Researcher: A tyrosine, flanked along its strand by methionine and phenylalanine, marks this site on an archaeal DUF424 domain-containing protein.

The target is: MPAPSPKWRRMDHKGFSVRTAAFQGRVLVNICDEELVGKVVEEGKLKVHLSKEFYSGEVVEKGEALRLIRTCSVVNLAGERSVSLAVENEIGTPEAIREIEDVPFLMIYKFSG

The starting nanobody is: QVQLVESGGGLVQAGGSLRLSCAASGRTFLINLMGWFRQAPGKEREFVAVVAWADGRTDYAHSVKGRFTISRDNAKNTVYLQMNSLKPEDTAVYYCAVIALPSDGGLEPYWGQGTQVTVSS

A model of the two together, with the target as the first chain:
């Protein structure tokens, strides 16, 4: 049995920063591993800034993040924990995952009929 | 940083067909979704069709399903809209839209300048 963890050793339980928007009657959400907000990743000429302006929001627990992944029309995921949450629950297309400097990104569009 | 160039609009008789094209260019970016919206005079911009870049799945507004077909050419970063059985109510400015991996972090699409489609009776 592991010893009781100090506060700093619970980083695996970090939450998810979520930011929502409405676009033409649809709900869109950015969900980002909270520890990545502010990070810049680059590959060649591609630069992705996980800026506070667009990625900082309410920090939620895994259950609320998953609820948003299931219900929002467009879901933009940044980070291993966020992308894994969707993939582990069979939401989204793993072939659409893109990695930049070891940070995975996935966008999920909810197709209708 | 992303430029979208639409082409293929014009004047056509009801029942006719048009094919729209939209080419994306600019800085290196990761396209996730590419599609079409339209705006008739005095109305809100409305969704027409979208294609998912990775797997090619498509979605359509109810009003165009069965008449319009969206397709892609990933090598050219280009999407097409084949519009058949056109009706006067399809008259609008058609805008290309791209949702790409945000380099500055927005949920809103990049938009083209639009191409006019006019369907006469």
């Amino acid at each position: 049995m592991p010893a009781p963890s100090p506060k700093w050793r619970r980083m695996d339980h970090k939450g998810f920063s979520v930011r929502t928007a409405a676009f033409q009657g649809r709900v869109l959400v950015n969900i980002c591993d909270e520890e990545l907000v502010g990070k810049v990743v680059e590959e060649g000429k591609l630069k992705v800034h996980l800026s506070k302006e667009f990625y900082s929001g309410e920090v939620v627990e895994k259950g609320e993040a998953l609820r948003l992944i299931r219900t929002c029309s467009v879901v933009n995921l940044a980070g291993e924990r966020s992308v894994s949450l969707a993939v582990e629950n069979e939401i989204g297309t793993p072939e659409a995952i893109r990695e930049i400097e070891d940070v995975p990104f996935l966008m999920i569009y909810k197709f209708s009929g | 940083q992303v430029q979208l160039v639409e082409s293929g609009g014009g004047l056509v008789q009801a029942g006719g067909s048009l094919r729209l094209s939209c080419a994306a260019s600019g800085r290196t970016f990761l396209i996730n979704l590419m599609g079409w919206f339209r705006q008739a005079p005095g109305k809100e911009r409305e969704f027409v069709a979208v294609v998912a870049w990775a797997d090619g799945r498509t979605d359509y507004a109810h009003s165009v399903k069965g008449r319009f077909t969206i397709s892609r050419d990933n090598a050219k970063n280009t999407v097409y809209l084949q519009m058949n059985s056109l009706k006067p109510e399809d008259t609008a400015v058609y805008y290309c839209a791209v949702i790409a991996l945000p380099s500055d972090g927005g949920l809103e699409p990049y938009w083209g300048q639009g191409t006019q489609v006019t369907v006469s009776s």

Modeller: All structures and outcomes here come from prediction, not measurement. Numbering runs sequentially along each chain, without an antibody scheme.

Researcher: Binder Asp59, in CDR2, hydrogen-bonds to target Tyr109 and Ser112, while CDR3's Gly105 and Gly106 graze target Phe54. What do Asp59Asn, Gly105Ile and Gly106Val do?

Modeller: The design greatly underperforms the start in silico, with no reliable placement. Branched side chains may distort CDR3, though no edit is isolated.

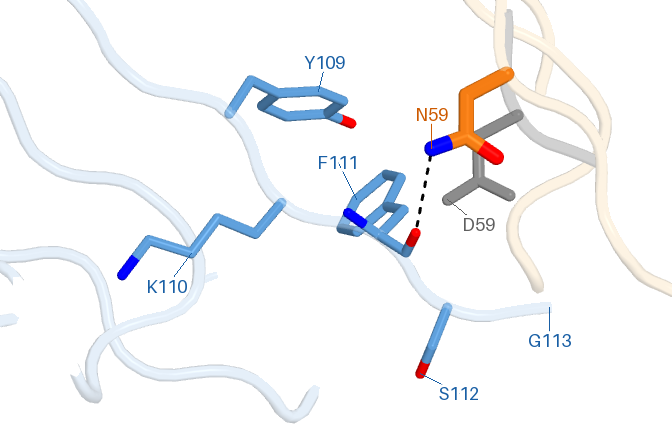
Asp59Asn near target Tyr109, Phe111 and Ser112, with the old side chain gray, the new orange and target residues blue. Throughout, dashed lines are the polar contacts of just the one model drawn; some don't hold up in repeat predictions, and the text doesn't count them.

Researcher: In CDR1, Ile31's backbone hydrogen-bonds to target Arg98. What about Ile31Pro?

Modeller: Predicted binding is essentially unchanged. Pro31 loses that bond and only brushes target Phe105 and Met107; new packing elsewhere may compensate.

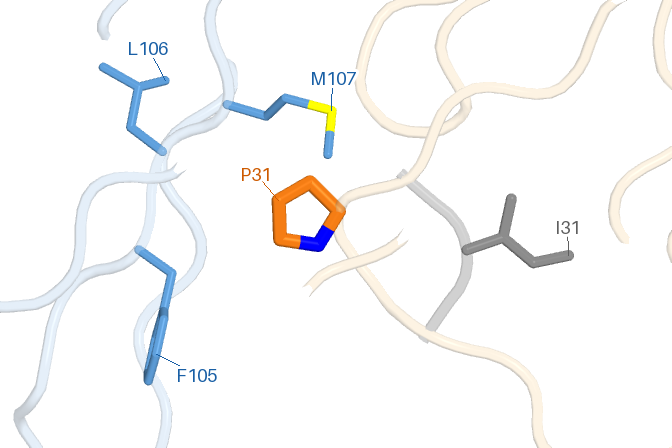
Ile31Pro near target Phe105 and Met107, with the old binder overlaid on the new pose.

Researcher: And Asp104Leu, where CDR3's aspartate skims target His49 and Phe54?

Modeller: It performs about the same in silico. Leu104 finds no lasting partner, so its hydrophobicity probably goes unused.

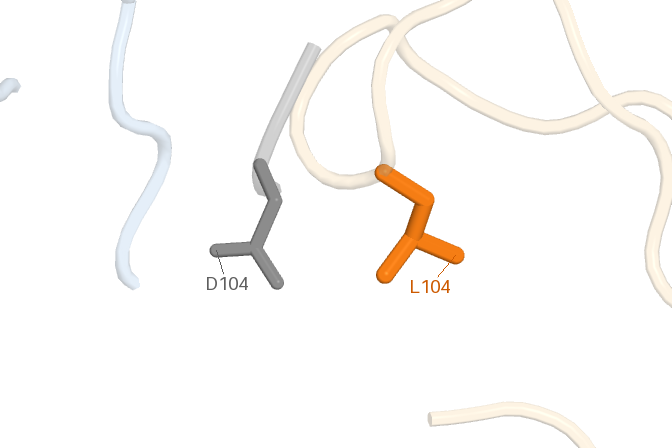
Asp104Leu, with no target residue close enough to draw.

Researcher: Binder Val50 rests on target Tyr109, Leu101 on target Phe105, and Gly105 grazes target Phe54. How do Val50Thr, Leu101Ile and Gly105Ile fare?

Modeller: This design is less likely to bind, by the model. No dependable complex emerges, so contacts cannot explain why.

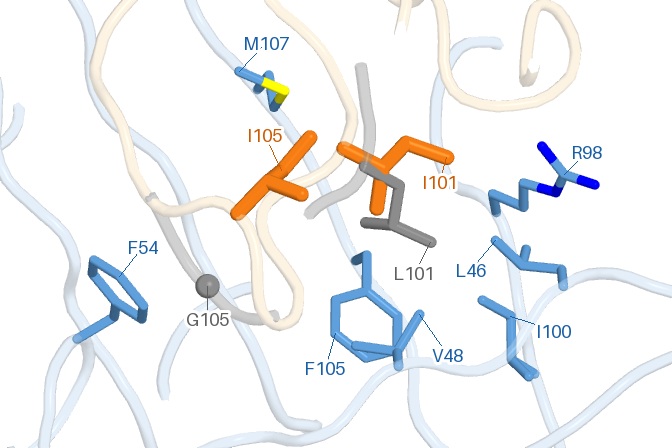
Leu101Ile and Gly105Ile near target Val48, Phe54 and Phe105.

Researcher: Binder Asp55 hydrogen-bonds to target Thr93, while Leu101 and Pro109 meet target Phe105 and Phe23. What of Asp55Asn, Leu101Phe and Pro109Phe?

Modeller: They are predicted to weaken binding. The rings add target Val48 and Leu28, but Asn55 trades its bond for contact with target Ala96, and the binder shifts. That may outweigh the extra packing.

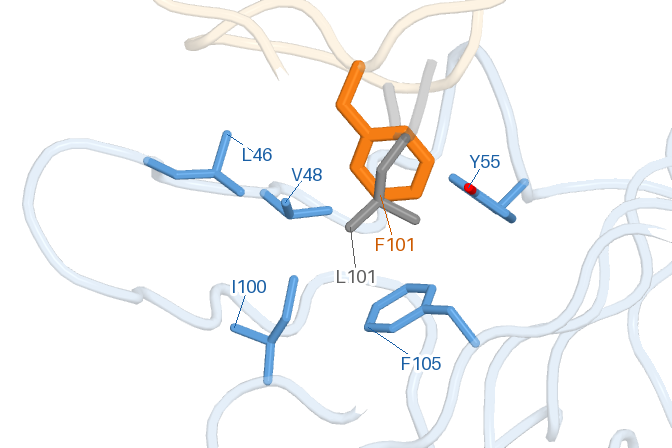
Leu101Phe near target Val48 and Phe105.

Researcher: CDR1's Leu33 lies against target Met107 and Tyr109. What happens with Leu33Glu?

Modeller: It underperforms badly in silico and has no convincing placement. This hydrophobic patch probably cannot accommodate a buried charge.

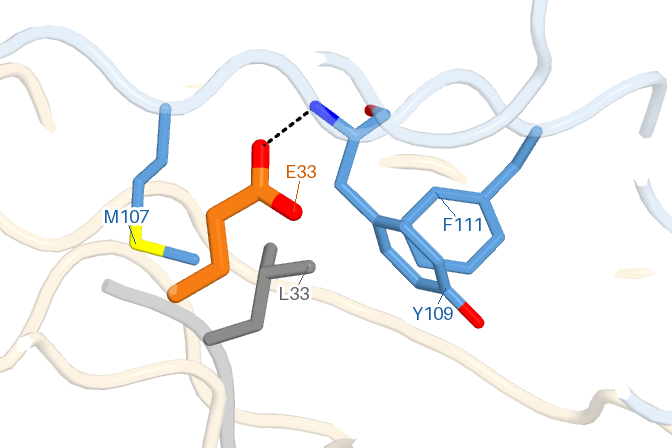
Leu33Glu near target Met107, Tyr109 and Phe111.

Researcher: CDR2's Ala52 touches target Phe111. What does Ala52Gly do?

Modeller: It far outperforms the start in silico and becomes the incumbent. Gly52's backbone hydrogen-bonds to target Tyr109, which loses its bond to binder Asp59. Binder Leu33, Phe47 and Val50 gather against target Phe111. Removing the methyl plausibly lets these target rings settle closer.

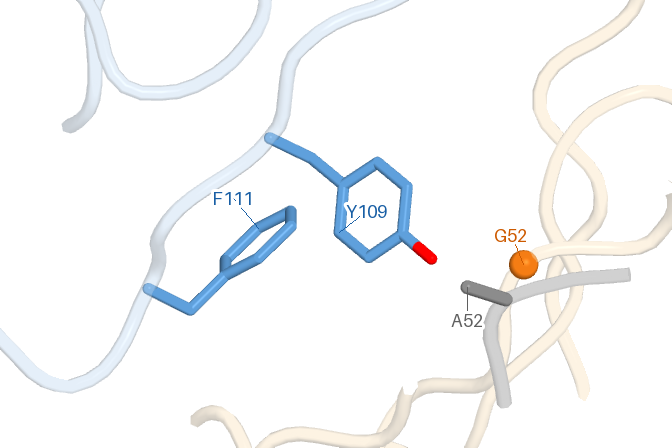
Ala52Gly near target Tyr109 and Phe111.

Researcher: Binder Val50 now contacts both rings. And Val50Leu?

Modeller: That is predicted to weaken binding. Leu50 keeps only target Phe111, which binder Leu33 loses. The longer side chain seems to disturb a close fit.

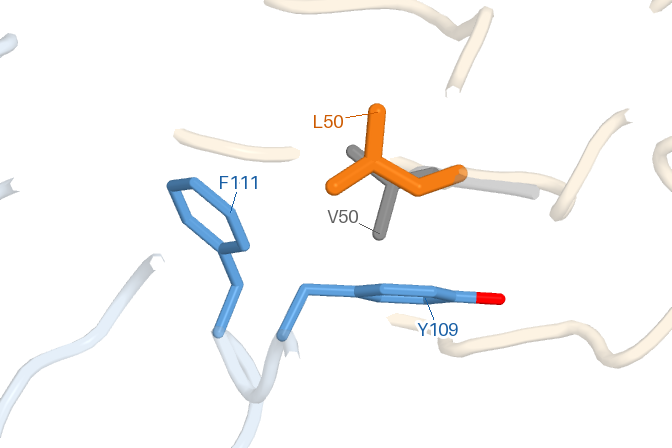
Val50Leu near target Tyr109 and Phe111.

Researcher: Binder Asp55 bonds to target Thr93 and Tyr109, Pro102 meets target Tyr55 and Asn76, and Ser103 skims target His49. What about Asp55Glu, Pro102Gly and Ser103Glu?

Modeller: The design is far more likely to bind, by the model, and all three carry forward. Glu55 and Gly102 touch little, but Glu103 pairs backbone to backbone with target His49. Gly105's backbone bonds to target Tyr55 and Asn76, and Leu107's to target Asn30. Losing proline may let CDR3 resettle, though the edits cannot be separated.

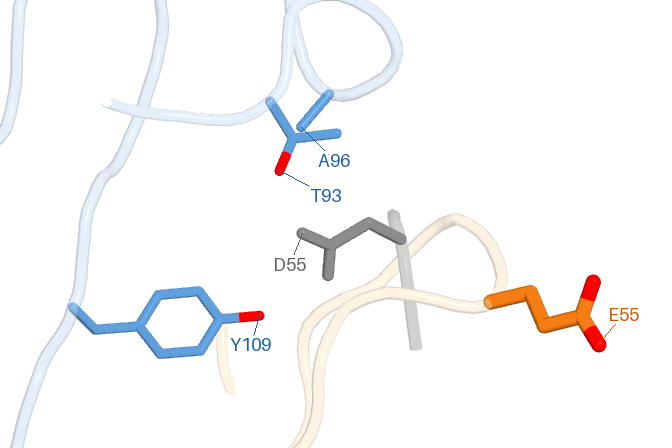
Asp55Glu near target Thr93, Ala96 and Tyr109.

Researcher: Given those bonds from binder Gly105, how does Gly105Ser fare?

Modeller: It underperforms the incumbent in silico. Ser105 keeps them and adds one to target His49's backbone, while binder Val50 loses target Tyr109. The contacts leave this largely unexplained; the loop's geometry may favor glycine.

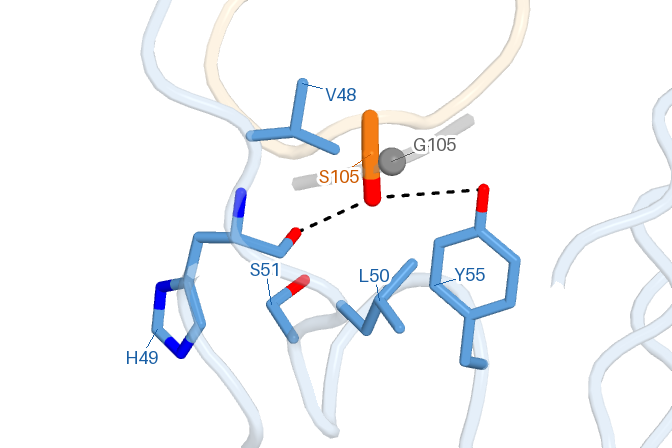
Gly105Ser near target His49, Leu50 and Tyr55.

Researcher: Binder Phe29 touches target Leu46, Ile99 target Phe23, and Leu107 target Leu28, Asn76 and Met107. What follows from Phe29Leu, Ile99Asn and Leu107Ile?

Modeller: Binding is predicted to weaken sharply. Leu29 disengages, while Asn99 and Ile107 keep their partners. Binder Leu33 loses target Met107, and Gly52 its bond to target Tyr109, suggesting that the disturbance spreads.

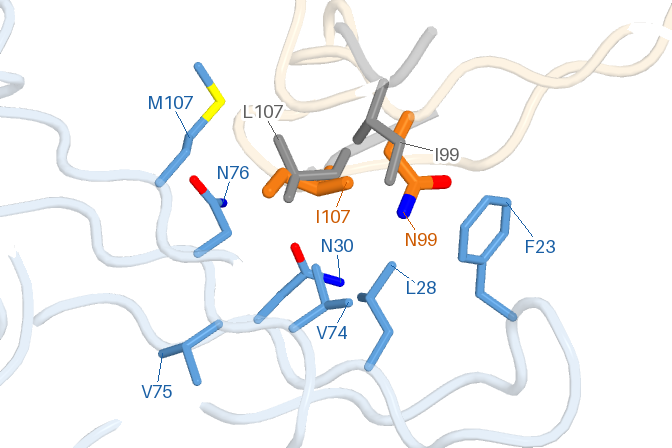
Leu107Ile and Ile99Asn near target Phe23, Leu28 and Met107.

Researcher: Binder Leu30 contacts target Leu46 and Arg98, Leu33 covers the hydrophobic patch, and Glu103 pairs with target His49. What about Leu30Met, Leu33Asp and Glu103Gln?

Modeller: By the model, this design is much less likely to bind. It has no trustworthy pose. As with Leu33Glu, buried charge is the likely cause, though the other edits may contribute.

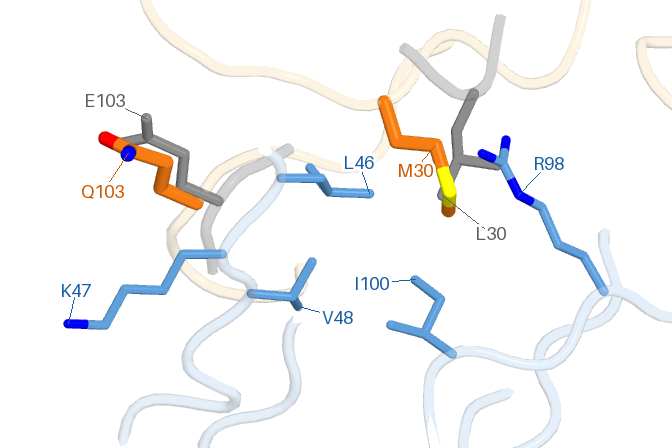
Leu30Met and Glu103Gln near target Leu46, Val48 and Arg98.

Researcher: Binder Asn32 meets target Met107, Trp53 grazes target Arg98, and Asp104 leans on target Phe54. And Asn32Met, Trp53Tyr and Asp104Tyr?

Modeller: Together they underperform in silico. Met32 keeps its partner, but neither tyrosine settles against the target. CDR3 loses backbone bonds to target Asn76 and Asn30, which may explain the decline.

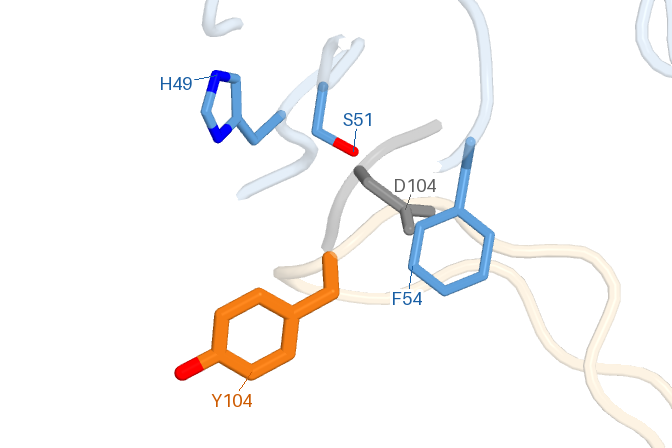
Asp104Tyr near target His49, Ser51 and Phe54.

Researcher: Binder Phe29 and Leu30 share target Leu46, and Pro109 rests on target Phe23. What do Phe29Tyr, Leu30Tyr and Pro109Phe do?

Modeller: They are predicted to strengthen binding, giving a new incumbent. Tyr29 hydrogen-bonds to target Lys45 and, through its backbone, Arg98. Tyr30 bonds to the backbones of target Lys45 and Lys47, and binder Phe109 adds target Leu28. Combining packing with hydroxyl bonds may help, but credit belongs to the set.

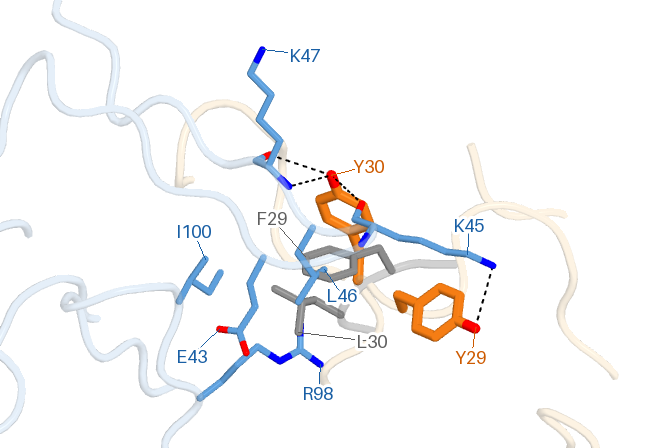
Leu30Tyr and Phe29Tyr near target Lys45, Leu46, Lys47 and Arg98.

Researcher: Binder Asp59 bonds to target Ser112 and Phe111's backbone, while Gly102 brushes target Val48 and Gly106 the area around target Phe54. What of Asp59Ile, Gly102Pro and Gly106Arg?

Modeller: The design underperforms heavily in silico. Ile59 touches target Tyr109 and Phe111, Pro102 still contacts little, and Arg106 meets target Phe54. Hydrogen bonds disappear at binder positions 29, 30 and 59, perhaps costing more than the packing returns.

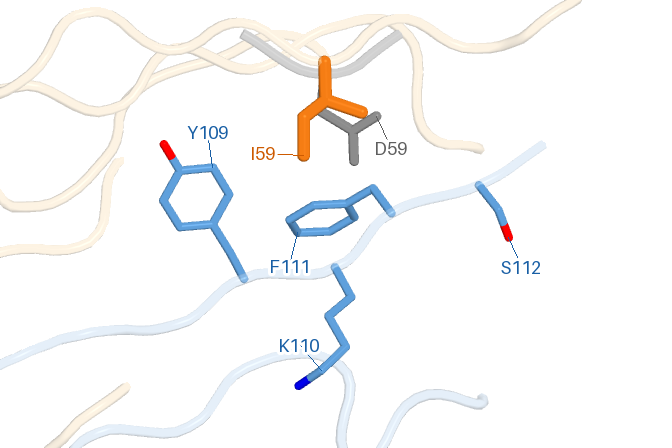
Asp59Ile near target Tyr109, Phe111 and Ser112.

Researcher: Binder Tyr29 engages target Lys45, Leu46 and Arg98, Ile31 bonds to that arginine, and Asp104 touches target Phe54. How about Tyr29Thr, Ile31Val and Asp104Thr?

Modeller: Predicted binding stays about level, so the incumbent remains. Thr29 keeps only its backbone bond, Val31 disengages, and Thr104 retains its partner. Binder Tyr30 loses its hydrogen bonds but gains packing, suggesting those bonds are replaceable.

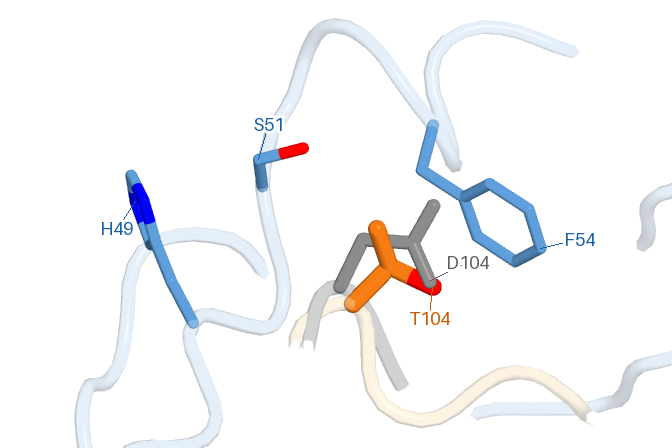
Asp104Thr near target His49, Ser51 and Phe54.

Researcher: Which design is best overall?

Modeller: The one carrying Phe29Tyr, Leu30Tyr, Ala52Gly, Asp55Glu, Pro102Gly, Ser103Glu and Pro109Phe. It far outperforms the start in silico, with a confidently predicted interface.

Its sequence is: QVQLVESGGGLVQAGGSLRLSCAASGRTYYINLMGWFRQAPGKEREFVAVVGWAEGRTDYAHSVKGRFTISRDNAKNTVYLQMNSLKPEDTAVYYCAVIALGEDGGLEFYWGQGTQVTVSS

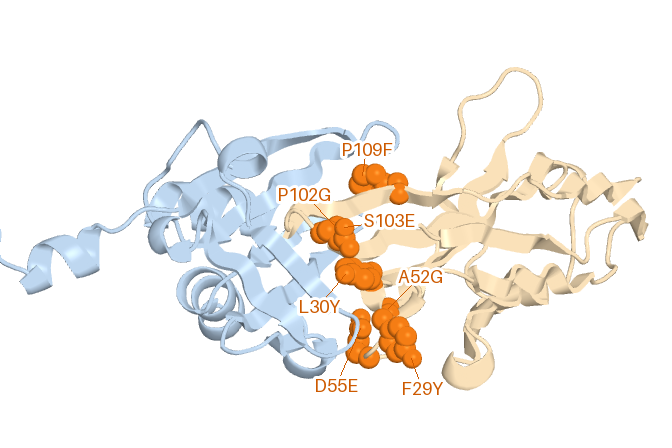
The final complex, with the target pale blue, the binder pale orange and side chains that differ from the start as orange spheres.

Researcher: What does this target want from a binder?

Modeller: The predictions favor a close, nonpolar fit around target Met107, Tyr109 and Phe111, supplied by binder Leu33, Phe47 and Val50, with Gly52 leaving room. Beside it, binder Asp59 offers hydrogen bonds to target Ser112.

In CDR3, they favor glycines at 102 and 105, with the loop's backbone bonding to target His49, Tyr55 and Asn76. Hydrophobic binder residues at 99, 101, 107 and 109 cover target Phe23, Leu28, Phe105 and Met107. CDR1 tyrosines suit the edge around target Leu46, although binder positions 29, 31 and 104 tolerate some change.

The predictions argue against acidic residues at binder position 33, extra bulk at 50, 52 or 105, and assuming that added contacts alone improve a design.